# Recognizing a helical surface of RuvC

A phenylalanine offers its flat, nonpolar ring on a helical surface of RuvC, the bacterial enzyme that resolves Holliday junctions. Isoleucines and tyrosines extend this patch, and charged side chains border it.

The target sequence: MNEGTLIAVYPNTTGFGYVILNEKAEILDFGIITIRPAKNEKCIEKIKEVVGYFQPSILILENYENSVKSERIKELIKQIYSCVTEGIKIFEYSREQVKDTFEIFGARNKYEISQKISEIYPELKTKLPNKRKPWEPENYYQGIFDALALVLTHQYLND

The starting design, a 63-residue minibinder: MVDTERAINSPELPRRFPEFYGFDVRVLRRFSSPPEIARAVEKELTAKEAFFFLRFVNRFAIQ

Computed backbone of the complex, before any changes:
């Protein structure tokens, strides 16, 4: 287990996004894992692969208790708790905690939060989602930004 | 709200933020709101520096 290394996982309808940071808040890896069809067994297998390679001491998730997210995703979160993270500390943050953190920097919505993140981590600028209309699907790379928003919220609240 | 005086006088500040030697943190004394502090430091610091400085300042939040 690598003390100070952390992972955030952000599940979505097609798999999940993830990001790995070291203790200096440097990005070690990030990715979008697409699973077709999106089955929780396969998602857990992929999460275990990433966790096994980087051996993080912390796993960060979004808190979905008041979420309209699908029952499959809520079940996936339960499975992560039960079978992925032996000895790993798990932290959850609500959508509101993420929004409150980034509002300090004037970022008021998902696009502006992703924009701020690309300013903090310029290596992600080429993957920054375009501003989209409410009826448009999310950009392919959005899951990396959503995962990193959770990491930065954790970092802000737990110095 | 944060106790800005305690934050800027913390002995940890120079160790954690050595890149700040060209920025006079004492100008922040007049602010206690995290958004005001963020705006002030973003003028002089990179986005990453500003974020992690505000993380540090949050240790001095007034409950």
């Amino acid at each position: 287990m690598n003390e100070g290394t952390l992972i955030a996982v952000y599940p979505n309808t097609t798999g999940f996004g993830y990001v790995i940071l070291n203790e200096k808040a440097e990005i070690l890896d990030f990715g979008i894992i697409t699973i077709r069809p999106a089955k929780n067994e396969k998602c857990i297998e992929k999460i275990k692969e990433v966790v096994g390679y980087f051996q993080p001491s912390i796993l960060i998730l979004e808190n979905y208790e008041n979420s309209v997210k699908s029952e499959r995703i809520k079940e996936l979160i339960k499975q992560i708790y039960s079978c992925v993270t032996e000895g790993i500390k798990i932290f959850e943050y609500s959508r509101e905690q993420v929004k409150d953190t980034f509002e300090i920097f004037g970022a008021r919505n998902k696009y502006e939060i992703s924009q701020k993140i690309s300013e903090i981590y310029p290596e992600l600028k080429t993957k920054l989602p375009n501003k989209r209309k409410p009826w448009e699907p999310e950009n392919y790379y959005q899951g990396i930004f959503d995962a990193l928003a959770l990491v930065l919220t954790h970092q802000y609240l737990n110095d | 709200m944060v106790d800005t005086e305690r934050a800027i006088n913390s002995p940890e500040l120079p160790r954690r933020f050595p890149e700040f030697y060209g920025f006079d943190v004492r100008v922040l004394r007049r602010f206690s709101s995290p958004p005001e502090i963020a705006r002030a430091v973003e003028k002089e610091l990179t986005a990453k520096e500003a974020f992690f400085f505000l993380r540090f300042v949050n240790r001095f939040a007034i409950q």

The binder lays its fourth and fifth helices against that phenylalanine, target F105, while binder R16, R55 and R59 form salt bridges with target D159. Each new design changes the incumbent, the best design so far. All structures and binding effects here are computed, and experiments might show something different.

## The nonpolar patch and its borders

The first change is K48→L, at a fifth-helix lysine that rests against target I120 and Y121. The calculation strongly disfavors it. No reliable binding arrangement emerges, suggesting that leucine's hydrocarbon cannot stand in for a long, flexible chain with a charged tip.

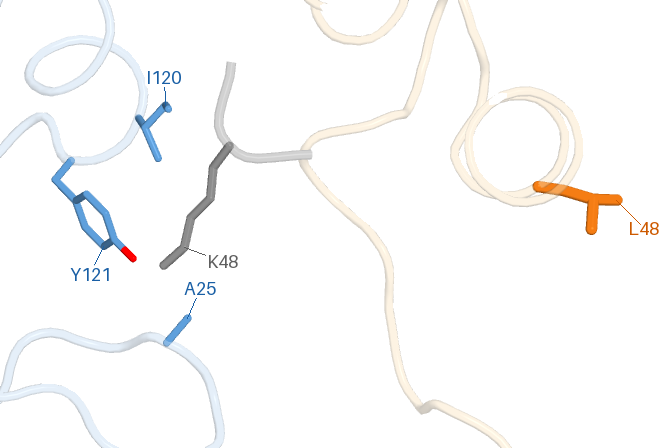
K48→L is laid onto the earlier design's pose near target A25, I120 and Y121, with the old side chain gray, the new one orange and target residues blue. Dashes in these pictures mark polar contacts in a single prediction; the description keeps to bonds found in a majority of the models.

Binder L54, on the same helix, lies against target F105. The change L54→E is predicted to be severely damaging. The model cannot place this binder with confidence, probably because covering a nonpolar ring with a carboxylate strips water from the charge without giving it a partner.

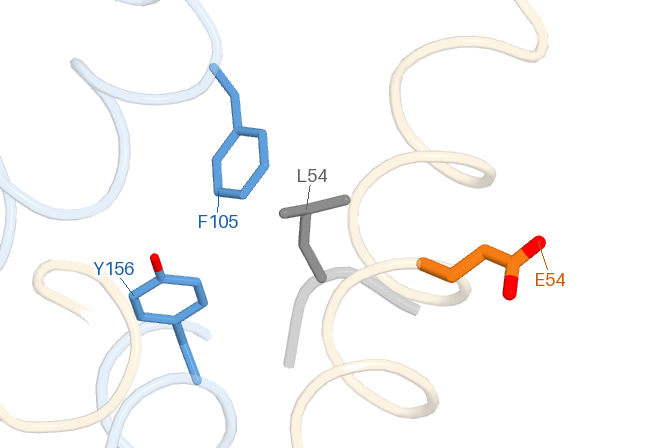
L54→E is shown with target F105 and Y156.

A38→N enlarges a fourth-helix alanine that also touches target F105. By the model, this design is less likely to bind. Its position on the target becomes uncertain, and a polar amide may be awkward to fit into the interface as it stands.

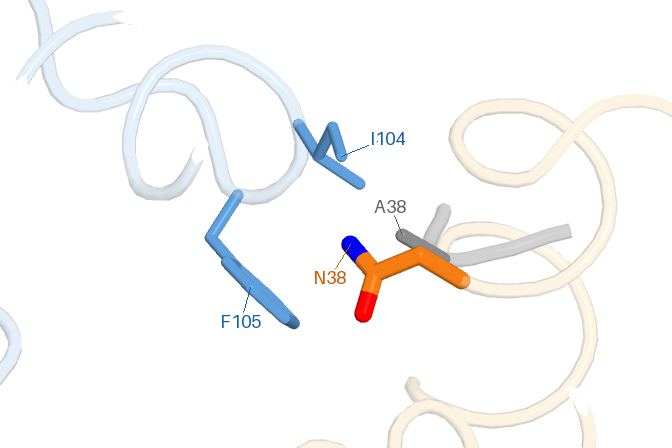
A38→N appears beside target I104 and F105.

One turn earlier, P35→D replaces a proline that only grazes target I104. The result is heavily disfavored by the calculation, with no dependable placement. So slight a contact explains little; the cost may come from losing proline's rigidity or from bringing a charge near the nonpolar patch.

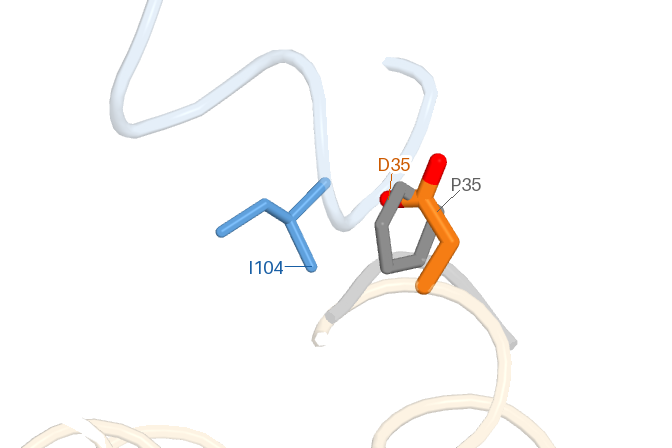
P35→D is drawn next to target I104.

## Around target I104 and Y156

N58→Q adds one methylene to a fifth-helix asparagine that leans on target Y156. The change is predicted to be damaging. Glutamine still touches the tyrosine, so the contacts leave the difference unexplained, although the shorter amide may sit better.

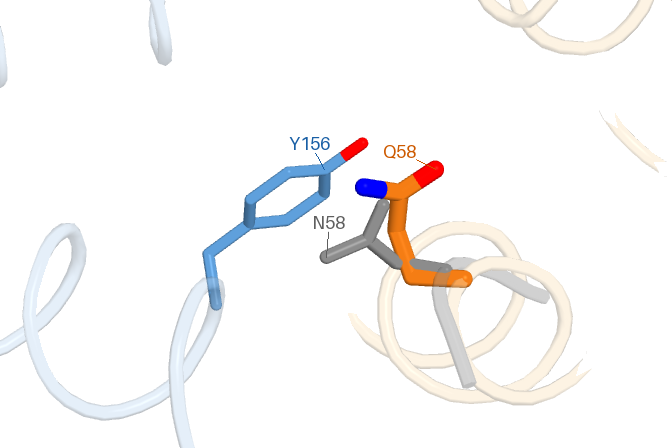
N58→Q is shown with target Y156.

N58→Y presents an aromatic ring where the same asparagine meets target Y156. This design is far less likely to bind, by the model, and has no well-defined bound position. Both replacements are larger than asparagine, which suggests that room is limited.

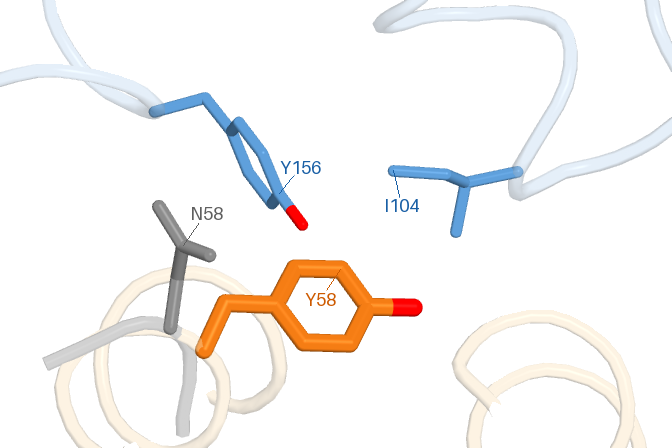
N58→Y is overlaid on the earlier design's pose beside target I104 and Y156.

On the fourth helix, binder P34 touches target I104. The calculation strongly disfavors P34→F. It yields no trustworthy complex, perhaps because a broad, rigid ring has the wrong shape for this spot despite being nonpolar.

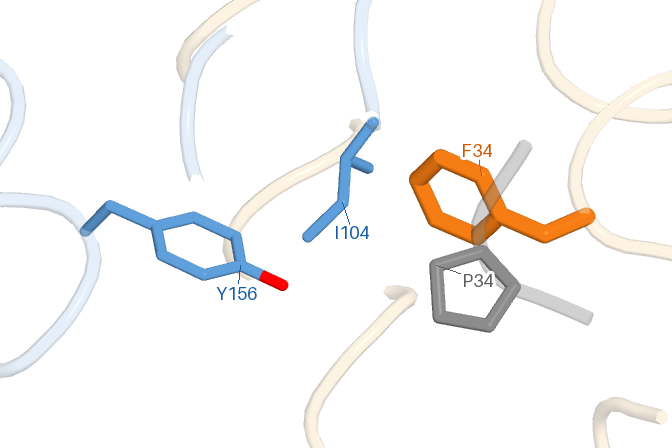
P34→F appears with target I104 and Y156.

With the starting design still the incumbent, L54→M exchanges the leucine on target F105 for methionine. This change is predicted to be advantageous and is carried forward. Methionine keeps the contact, and its flexible, sulfur-containing chain may follow the ring more closely, without the cost of burying a charge that glutamate would bring.

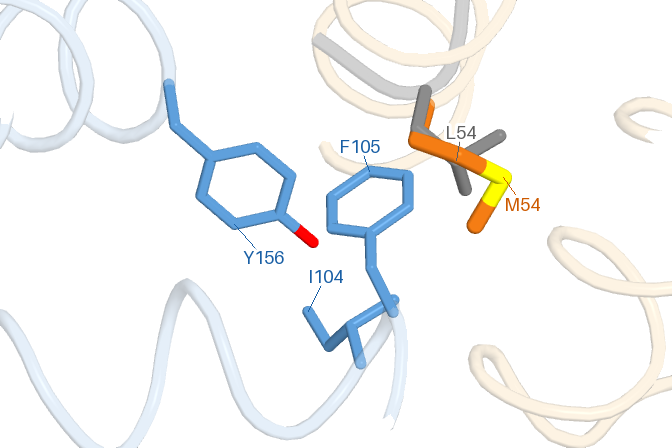
L54→M is drawn among target I104, F105 and Y156.

## The target's C-terminal end

R55→E reverses the charge of a fifth-helix arginine that lies along target Q155, Y156 and D159, hydrogen-bonding to the Q155 backbone and pairing with D159. By the model, the design is much less likely to bind than the new incumbent. No convincing placement remains, plausibly because an attraction to the aspartate has become a repulsion.

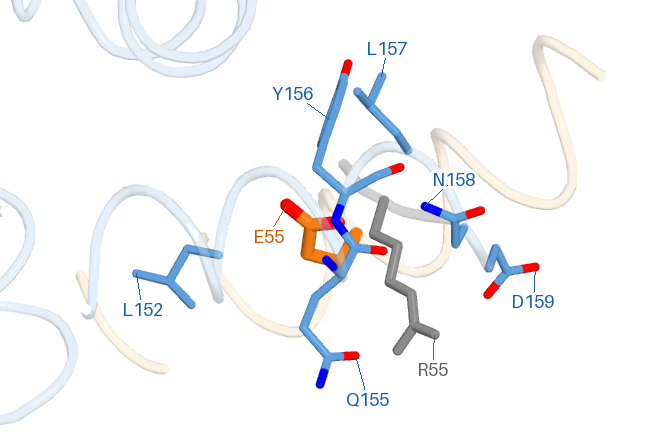
R55→E is laid onto the earlier design's pose near target L152 and the stretch from Q155 to D159.

## The binder's fourth helix

P34→L puts a branched aliphatic side chain where proline meets target I104. The calculation favors it, and the incumbent now carries L54→M + P34→L. Leucine keeps the contact and may nestle against isoleucine better than either proline or phenylalanine does. The comparison with phenylalanine is imperfect, since that design lacks binder M54.

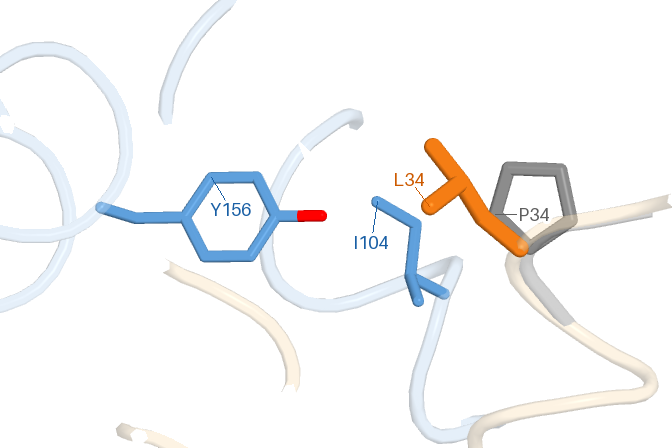
P34→L is shown with target I104 and Y156.

A38→N comes up again, with the alanine now touching both target I104 and F105. It is predicted to be tolerated, making no clear difference, and the incumbent keeps alanine. Asparagine contacts F105 alone. The two adopted changes may steady the interface enough to accommodate it, a reminder that a substitution's effect depends on its surroundings.

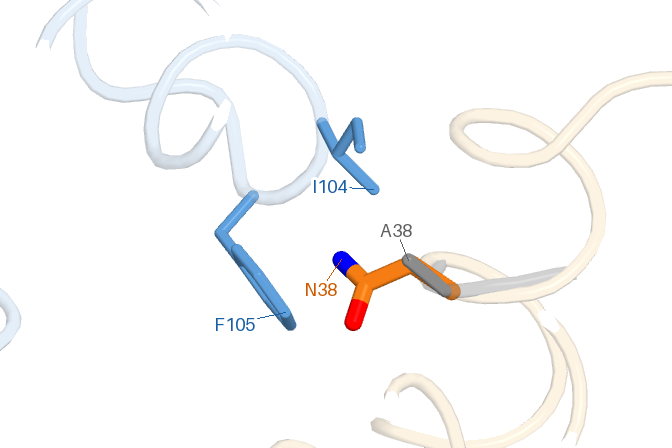
A38→N is drawn beside target I104 and F105.

## The charged flanks

R55→K preserves the positive charge of the arginine that touches target Q155 and Y156 and pairs with D159. The design is disfavored by the calculation. Lysine retains the first two contacts and hydrogen-bonds to the backbone of target Q155 and N158, but makes no salt bridge. Binder R16 also loses its bridge to D159, and R59 its packing there. Charge alone seems insufficient without arginine's reach and broad guanidinium group.

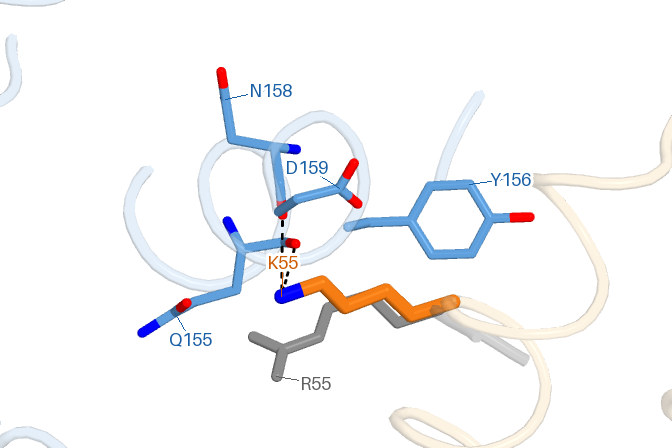
R55→K appears with target Q155, Y156, N158 and D159.

Binder A47, on the fifth helix, tucks against target E119 and I120. With A47→L, the design is less likely to bind, by the model. Leucine additionally reaches target F105 and K116, binder F52 meets target K24, and binder N58 hydrogen-bonds to target Y156.

Against these gains, binder E42 loses its salt bridge to target K116, binder A38 leaves target I104, and binder K48 loses a hydrogen bond to the backbone of target A25. The larger side chain probably wedges its neighbors out of place.

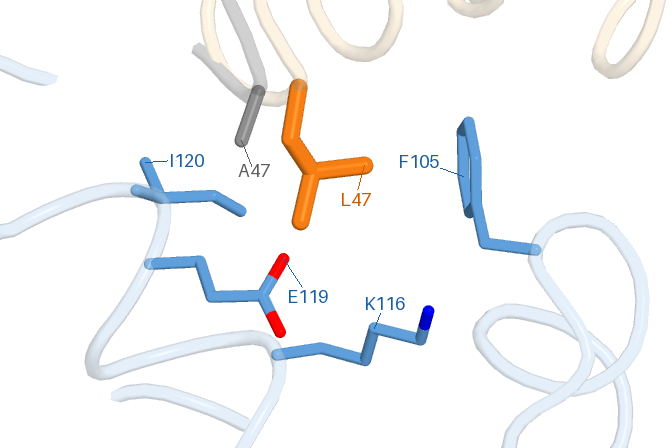
A47→L is shown among target F105, K116, E119 and I120.

F56→L trims a fifth-helix phenylalanine that merely brushes target D159. The change is predicted to be highly damaging. Leucine has no persistent target contact, and binder R55 trades its D159 salt bridge for a hydrogen bond to the backbone of target N158, while binder F51 gains target T101. The ring may act indirectly, supporting the part of the binder that presents R55.

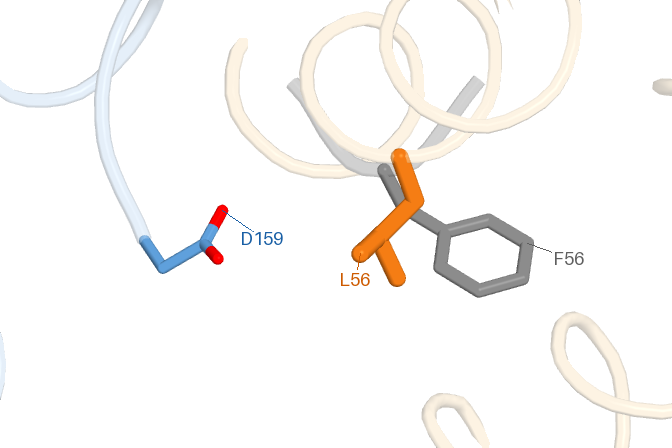
F56→L is drawn near target D159.

A47→Y places a large aromatic group where alanine meets target E119 and I120. The calculation disfavors this design sharply. Tyrosine also reaches target F105 and K116, and binder F52 and M54 pick up target I120 and I104, respectively. Yet binder A38, E42 and K48 suffer the same losses as with leucine. The predicted penalty grows with size, as expected of a tight space.

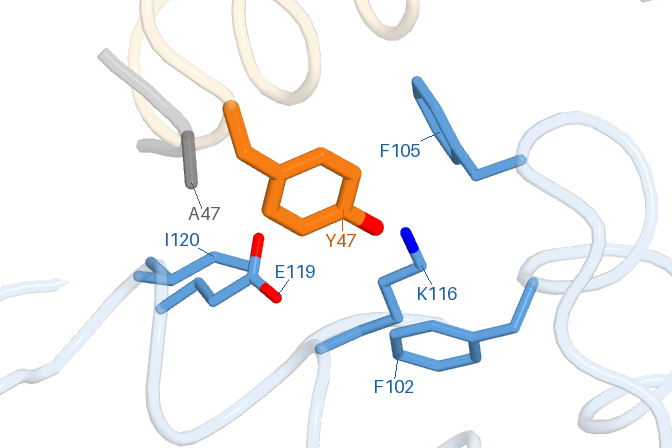
A47→Y appears with target F102, F105, K116, E119 and I120.

K48→V shortens the lysine, which in the incumbent touches target A25, I120 and Y121 and hydrogen-bonds to the A25 backbone. Binding becomes far less likely, by the model, and the arrangement is again unresolved. Neither valine nor leucine can donate a side-chain hydrogen bond, which may be their shared shortcoming.

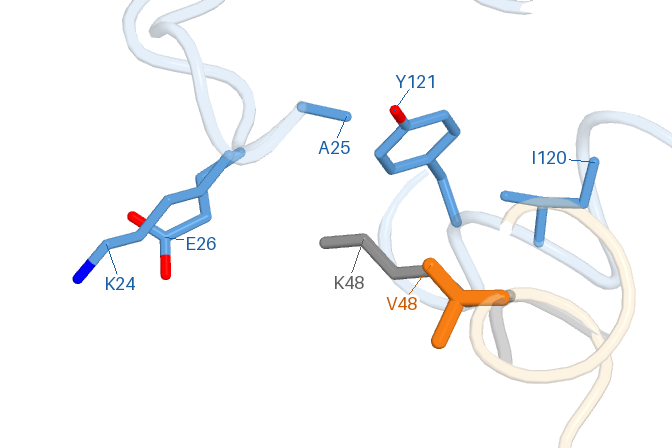
K48→V is shown with target K24, A25, E26, I120 and Y121.

R55→H substitutes an imidazole for the arginine spanning target Q155, Y156 and D159. The predicted damage is large. Histidine touches Y156 and hydrogen-bonds to the backbone of Q155 and Y156, and binder F51 gains target T101, but the salt bridge disappears. Short and mostly uncharged, histidine is probably a poor partner for the aspartate.

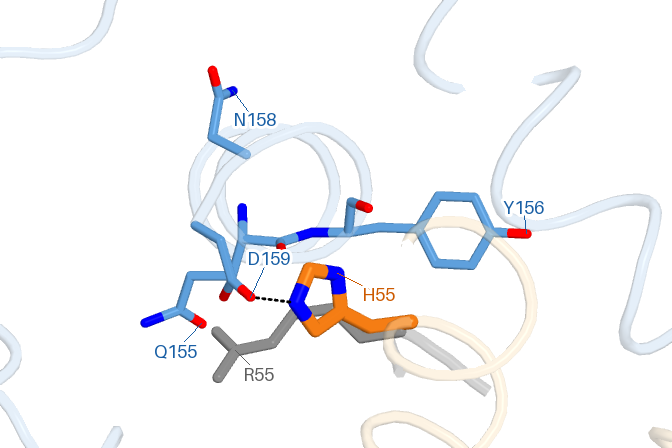
R55→H is drawn with target Q155, Y156, N158 and D159.

From the second helix, binder R16 forms its own salt bridge with target D159. R16→E is strongly disfavored by the calculation. Glutamate finds no lasting partner on the target, and binder R55 leaves D159 for the backbone of target N158, while binder F51 again meets target T101. One reversed charge appears to unsettle the surrounding arginine cluster.

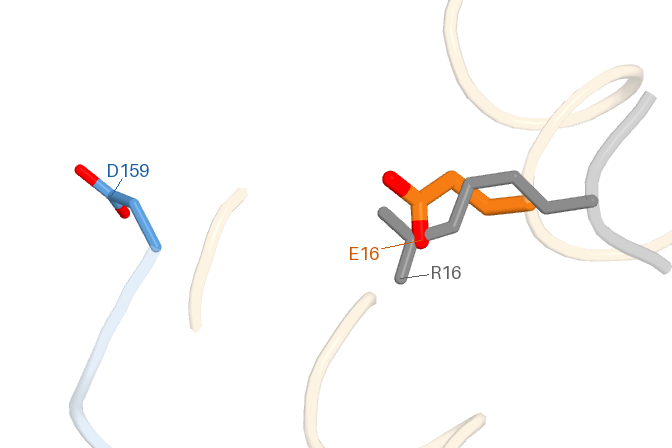
R16→E appears near target D159.

## The rim at target A25 and Q155

F52→E puts an acid in place of a fifth-helix phenylalanine resting on target A25 and Q155. By the model, this design is more likely to bind, and it becomes the incumbent. Glutamate only skims A25, and binder K48 loses contact with target Y121, but binder N58 gains hydrogen bonds to both the backbone and side chain of target Y156. Removing the ring may let the helix settle better, with the new charge remaining in water.

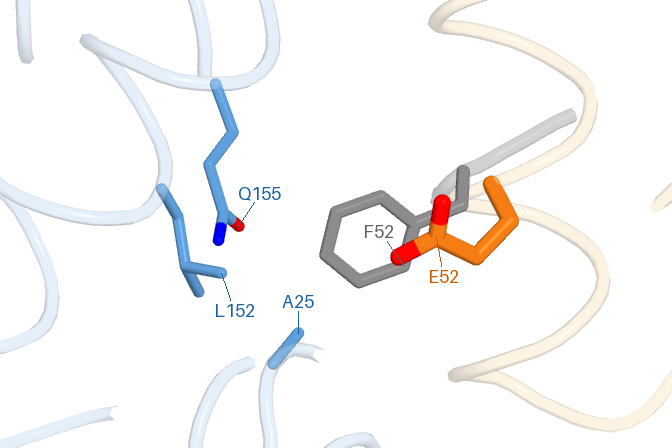
F52→E is shown beside target A25, L152 and Q155.

## The whole interface

The best design combines P34→L + F52→E + L54→M. The calculation favors it greatly over the start and predicts its interface with confidence.

Its sequence: MVDTERAINSPELPRRFPEFYGFDVRVLRRFSSLPEIARAVEKELTAKEAFEFMRFVNRFAIQ

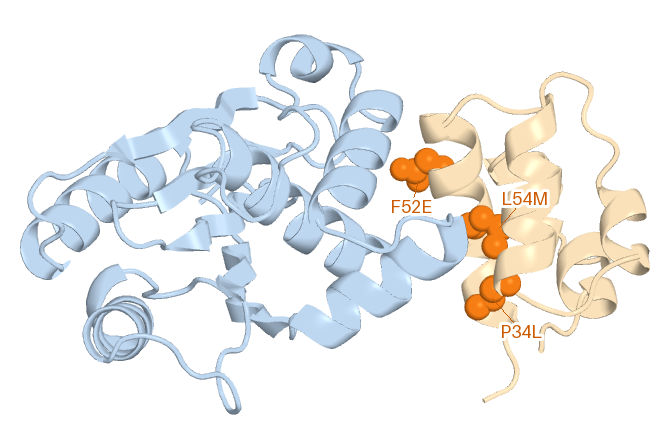
The final complex shows the target in pale blue and the binder in pale orange, with side chains that differ from the start as orange spheres.

The predictions favor adaptable nonpolar side chains over target I104 and F105: leucine at binder position 34 and methionine at 54. Binder F51 spans target F105, I120, L152 and Y156, though no design tests its contribution. Alanine is preferred at position 47, where it appears to leave room for the salt bridge from binder E42 to target K116, and it suffices at 38.

Around this core, the model favors binder K48 reaching the backbone of target A25, and the compact amide of binder N58 at target Y156. Target D159 is met by arginines at binder positions 16, 55 and the untested 59, with binder F56 kept nearby.

The predictions argue against acids at binder positions 16, 35, 54 and 55, added bulk at 47 and 58, phenylalanine at 34, aliphatic replacements at 48, and even lysine or histidine at 55. At position 52 they prefer glutamate to an aromatic ring. On this surface, extra contacts are not predicted to help when they come at the expense of the flanking salt bridges.